Q: The target is a ribosomal protein bS18-alanine N-acetyltransferase from unclassified Gammaproteobacteria: MRFIDLPFVMKNEKAAYSHPWSEGNFRTSLKANDSCQLLQLDGVTVGHGILSAGAGEAHVLNLCVHPDYQGQGLGKALLEHLIGEAKHRRARSLFLEVRASNHVAAALYAGLGFNEIGRRPGYYPLDGRRREDALVMGKELF
The starting binder is a nanobody: QVQLQESGGGLVQAGGSLRLSCAASGNTDIFFNAGWYRQAPGKEREFVAAIFFTGLTKYADSVKGRFTISRDNAKNTVYLQMNSLKPEDTAVYYCASDFGDYWGQGTQVTVSS

Computed backbone of the complex, before any changes:
């Protein structure tokens, strides 16, 4: 991912999330030396992933597949690539967070060797004043 | 809704110290992962420091050894201890939860030579 990619990243992010990251958040990750990856099909950017790594740990900060391309195994492929990036950066543990209601994603992560290690009460906004728990999941990398 | 409020900014001479605080209201677990960012006039916002839920800390190269991020979960507060301040540290400092999911209003830090 480069700064020139941000218009396409923002289009996908806004399409996928009710509470999307700002362009400023992506710019900050690019300048912080996070691993900022594009998911492309036939030269079209259809998703992205952001990984922060340091001192033997990595955290998935953002993971996005455009809604029109979901349900095709692309989220799995993107996360498998980020797992590879975490290993390249010598992380031994990888962490992520997911909405408690997103059972499909949580099951996918469990199938990739992530385990639930905690729960964050009311972390994610829903609509209006309602909020939803986050599941915290971790994977050992060797 | 979650509200983040920074405090502790001000004017300080080069070589001096400041301690920034960021208090959260609303969600009691807002600082599970927390960070400090800064924006100087005419520049883009840049990463300063992060603390992960594991207790791991990460720093921008420009502040390593001078700045320390910490968290007090009982007070729902995140701190940035800034030592050996330089004029180039002059900026508006923002706290954020979870890598920029929520932002504070910012606090001005001005370092005079």
With each chain numbered sequentially, how does it sit?

A: Every structure and every gain, loss or unchanged result here is a computational estimate, not a measurement. The nanobody's CDR1 lies by target Glu97 and Arg120, CDR2 covers strands bearing target His59 and Phe95, and CDR3 reaches target Trp21 and Tyr123. Its framework meets the target's helical Arg27 and Lys31.

Q: What do T54I and L56V do in CDR2?

A: Thr54 hydrogen-bonds to target Glu57 and touches Phe95; Leu56 rests on target Ala55 and Glu57. The design is predicted to bind worse, with no reliable pose. Losing the hydroxyl or shortening the leucine could be responsible.

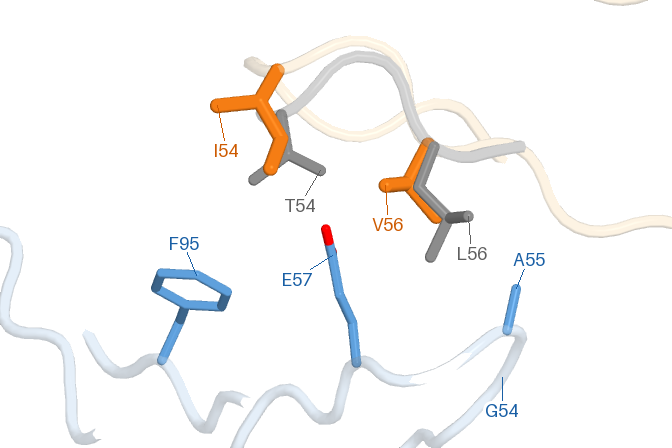
T54I and L56V overlaid near target Glu57 and Phe95, with old side chains gray, new ones orange and target residues blue. The close-ups each come from a single predicted structure, whose polar contacts are dashed; a bond that most other predictions lack is treated as absent in the text.

Q: And G100D with D101S in CDR3?

A: Gly100's backbone hydrogen-bonds to target Asn25, and Asp101 to target Trp21 and Tyr123. The pair is predicted to be damaging. Its placement is uncertain, though serine may be too short to keep aspartate's bonds.

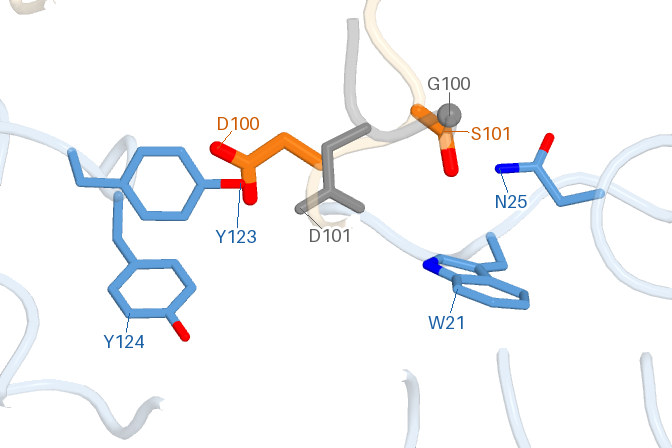
G100D and D101S overlaid near target Trp21, Asn25 and Tyr123.

Q: What about F52N with F99I?

A: Phe52 in CDR2 packs against target His59, and Phe99 in CDR3 against target Leu61. Replacing both is predicted to destabilize the complex. No dependable pose emerges, and either lost ring might matter.

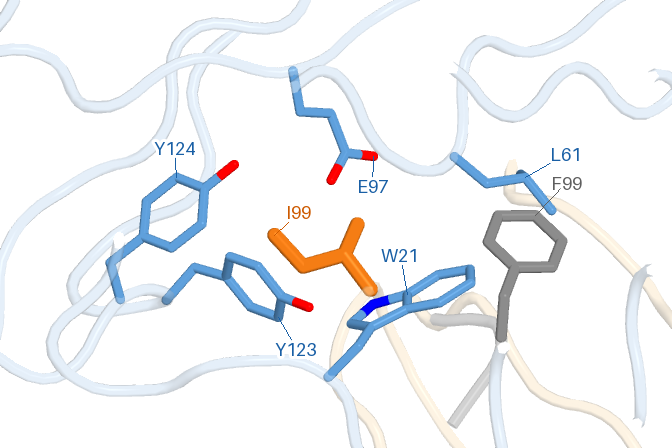
F99I overlaid near target Trp21, Leu61 and Tyr123.

Q: How do N27M and N33M fare in CDR1?

A: Asn27 hydrogen-bonds to the backbone of target Gly122, and Asn33 to target Glu97. Worse binding is predicted, without a clear pose. Methionine probably cannot replace those amide bonds, so the starting design remains the current lead.

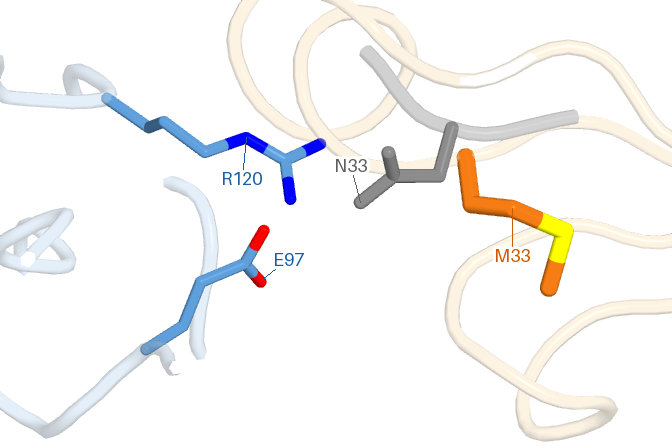
N33M overlaid near target Glu97 and Arg120.

Q: What does L56W do?

A: Leu56 touches only target Ala55 and Glu57. This mutation is predicted to be advantageous and enters the current lead. Trp56 spreads across target Ser52, Ala53, Gly54, Glu57 and His59, where small residues seem to leave room for a broad ring. Nanobody Lys58 also gains a hydrogen bond to target Ala32's backbone.

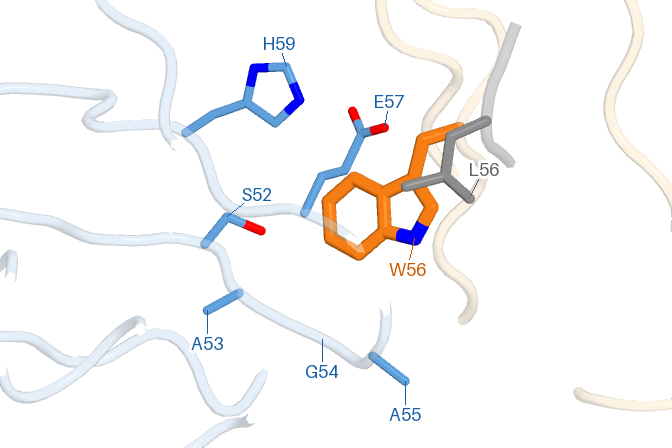
L56W beside target Ser52, Gly54, Glu57 and His59.

Q: And D29I in CDR1?

A: Asp29 forms a salt bridge with target Arg120. The swap is predicted to be tolerated, with little change, and is not kept. Ile29 bonds to target Arg120 through its backbone and packs on target Tyr123, perhaps offsetting the lost bridge.

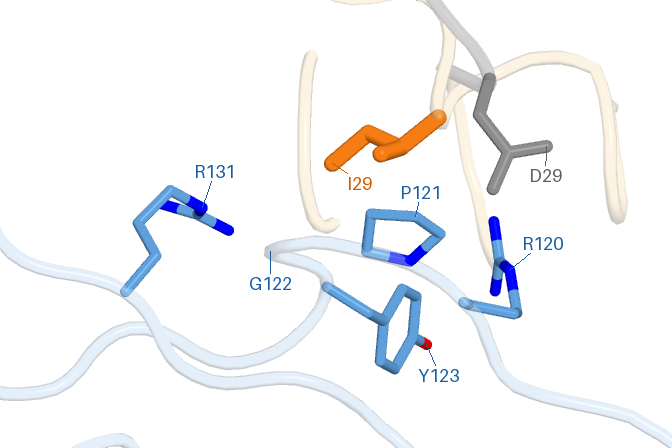
D29I beside target Arg120 and Tyr123.

Q: What happens with F52S?

A: Phe52 lies against target His59. This design is predicted to bind far worse and has no trustworthy pose. Serine presumably leaves a gap where the ring sat.

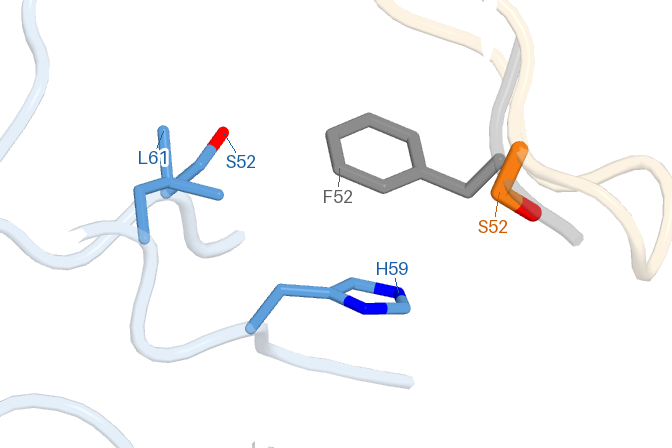
F52S overlaid near target Ser52, His59 and Leu61.

Q: And F52L?

A: It replaces the same ring on target His59, and is predicted to be severely damaging. The pose is again unresolved. Hydrophobicity alone seems insufficient, suggesting that the ring's size or flatness matters.

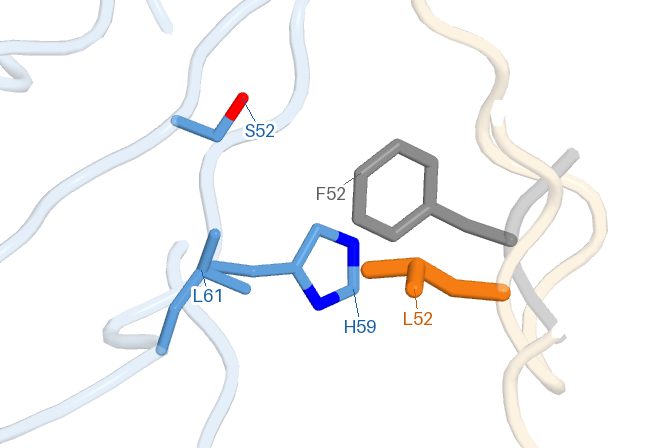
F52L beside target Ser52, His59 and Leu61.

Q: What about F32R in CDR1?

A: Phe32 sits against target Arg120 and Val136. Arginine is predicted to destabilize the complex greatly. No convincing pose results, but a positive charge plausibly suits neither neighbour.

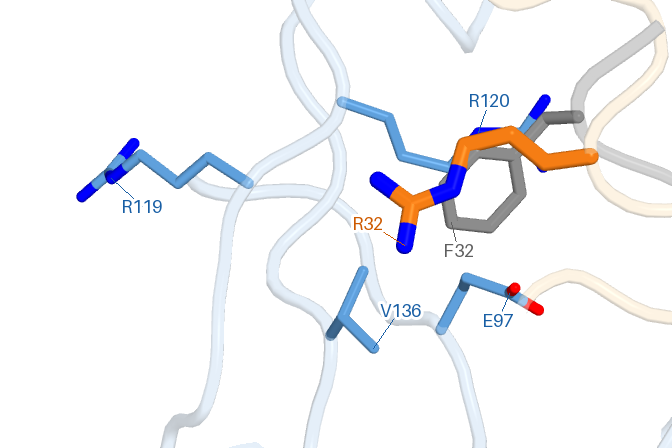
F32R beside target Glu97, Arg120 and Val136.

Q: How does F53D fare in CDR2?

A: Phe53 nestles among target His59, Phe95, Ile117 and Val136. Much worse binding is predicted, with no settled pose. Burying a carboxylate in this largely nonpolar patch is likely costly.

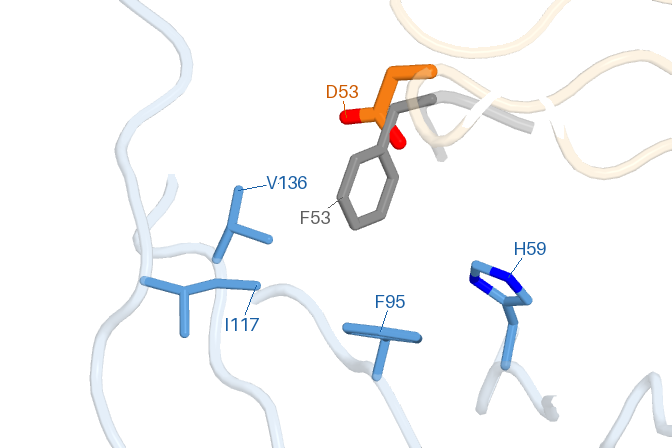
F53D overlaid near target His59, Phe95, Ile117 and Val136.

Q: And T28I in CDR1?

A: Nanobody Thr28 has no consistent target contact. Isoleucine is predicted to stabilize the complex and joins Trp56 in the current lead. It packs against target Tyr123 and Arg131, apparently adding enough buried surface to outweigh losing nanobody Asp29's salt bridge.

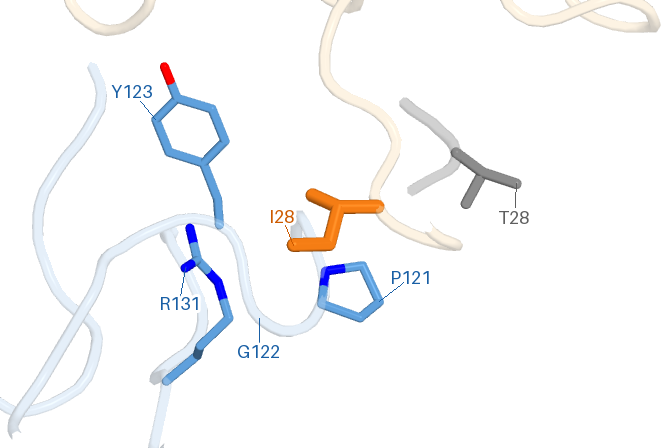
T28I beside target Tyr123 and Arg131.

Q: What do F99D and G100N do together?

A: Phe99 contacts target Leu61, while Gly100 now only grazes target Asn25. The combination is predicted to be highly damaging. Asp99 hydrogen-bonds to target Tyr123 but approaches target Glu97, and Asn100 makes little contact. Nanobody Ile28 leaves target Arg131, and nanobody Glu44 loses its bridge to target Arg27. Charge repulsion and lost packing may both contribute.

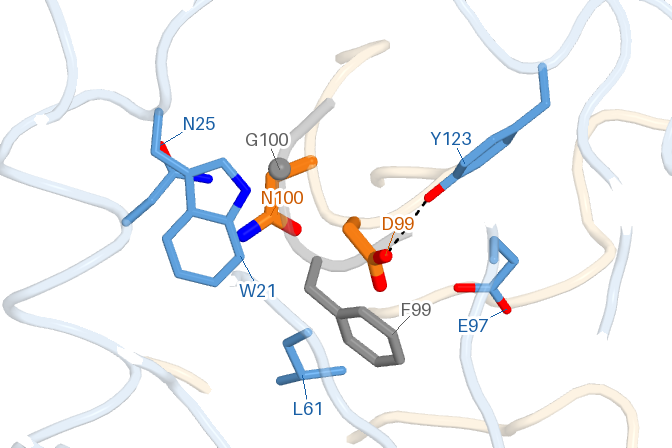
F99D and G100N beside target Asn25, Leu61, Glu97 and Tyr123.

Q: And F99D alone?

A: It removes the same ring from target Leu61, and the design is predicted to bind much worse. Asp99 merely brushes target Asn25 and Tyr123, while nanobody Phe32 and Asn33 lose target Glu97. An acid beside nanobody Asp98, with nothing covering target Leu61, may unsettle the interface.

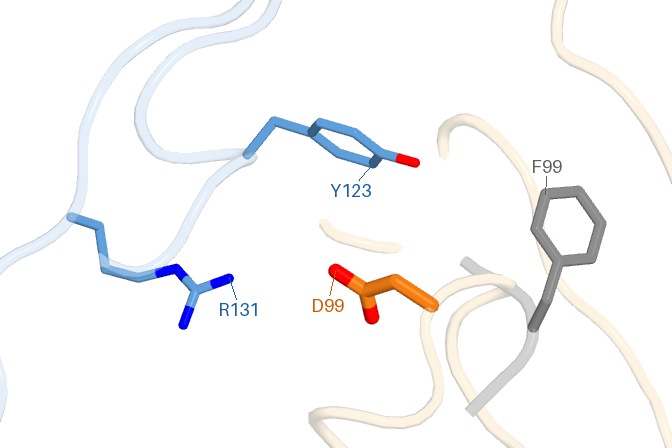
F99D near target Tyr123 and Arg131, with the old binder laid onto the new pose.

Q: What about F32Y with Y102D?

A: Phe32 packs on target Glu97, Arg120 and Val136. Tyr102, in CDR3, rests on target Tyr123 and hydrogen-bonds to its backbone and to target Arg131. Together the mutations are predicted to destabilize the complex. Tyr32 keeps only target Arg120, Asp102 has no lasting contact, and nanobody Asn33 loses its bond to target Glu97. Either mutation could account for the decline.

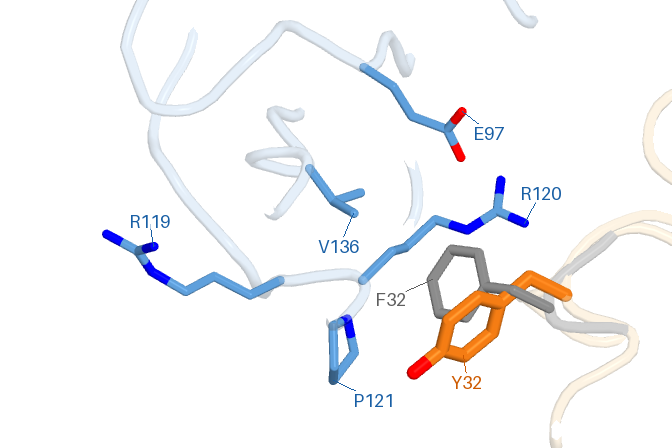
F32Y beside target Glu97, Arg120 and Val136.

Q: How does D98V with F99D fare?

A: Asp98 forms a salt bridge with target Arg120 and bonds to target Tyr123, but lies near the like-charged target Glu97. Phe99 covers target Leu61. The design is predicted to bind better and becomes the current lead. Val98 takes over target Leu61, while Asp99 hydrogen-bonds to target Tyr123 and, through its backbone, target Trp21, despite lying near target Glu97. The positions appear to trade roles, so valine likely rescues Asp99 by restoring packing and removing the adjacent acid.

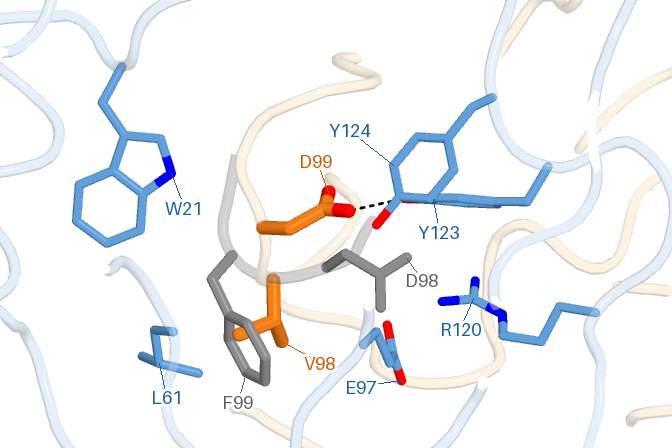
D98V and F99D beside target Trp21, Leu61, Glu97 and Tyr123.

Q: And G100N with D101R?

A: Gly100 hardly reaches target Asn25, and Asp101 now only skims target Tyr123 and Tyr124. The pair is predicted to be advantageous and is kept. Asn100 packs on target Trp21 and Asn25, and Arg101 lies along target Tyr123, Tyr124 and Pro125. Added packing seems to outweigh Arg101's closeness to positively charged target Arg99, though neither mutation can be credited alone.

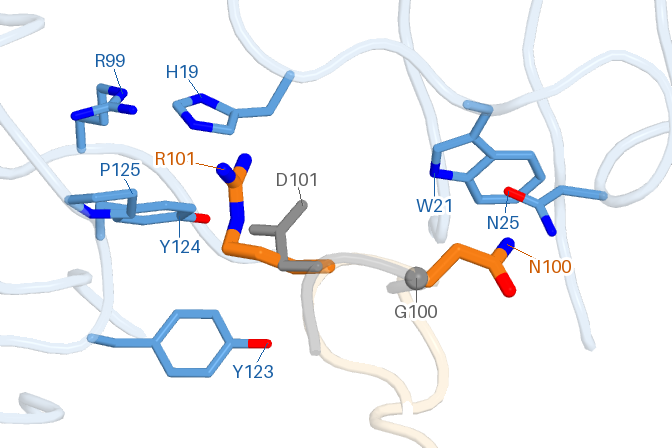
G100N and D101R beside target Trp21, Asn25, Arg99 and Tyr124.

Q: Which design is best overall?

A: The one carrying T28I, L56W, D98V, F99D, G100N and D101R, which has a confidently modelled interface and is predicted to bind far better than the start: QVQLQESGGGLVQAGGSLRLSCAASGNIDIFFNAGWYRQAPGKEREFVAAIFFTGWTKYADSVKGRFTISRDNAKNTVYLQMNSLKPEDTAVYYCASVDNRYWGQGTQVTVSS

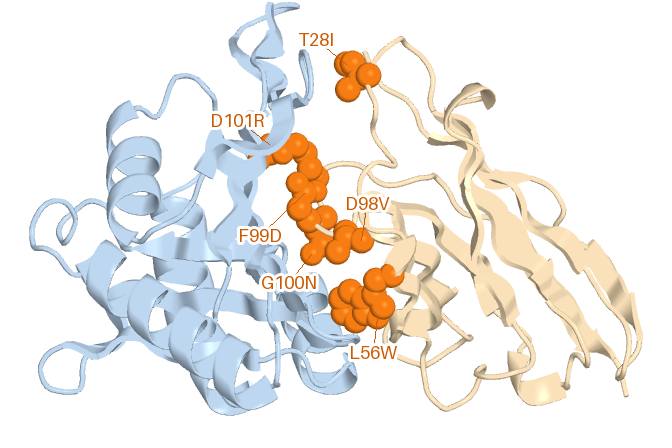
The final complex, with the target pale blue, the nanobody pale orange and changed side chains as orange spheres.

Q: What does this target want from a binder?

A: The predictions favor phenylalanines at nanobody positions 32, 52 and 53, against the target surface around His59, Phe95 and Val136. They also favor a broad ring at nanobody position 56 and a hydrophobic side chain at 28, beside target Tyr123. In CDR3, they favor nonpolar cover for target Leu61, with Val98 and Asp99 as a pair, and Asn100 with Arg101 for further packing.

Nanobody Asn33, Thr54 and Tyr102 seem worth keeping for their hydrogen bonds, although they change only in paired mutations, while the Asp29 salt bridge appears dispensable. The predictions disfavor smaller residues at nanobody position 52, arginine at 32, aspartate at 53, and neighbouring acids at 98 and 99 that leave target Leu61 uncovered.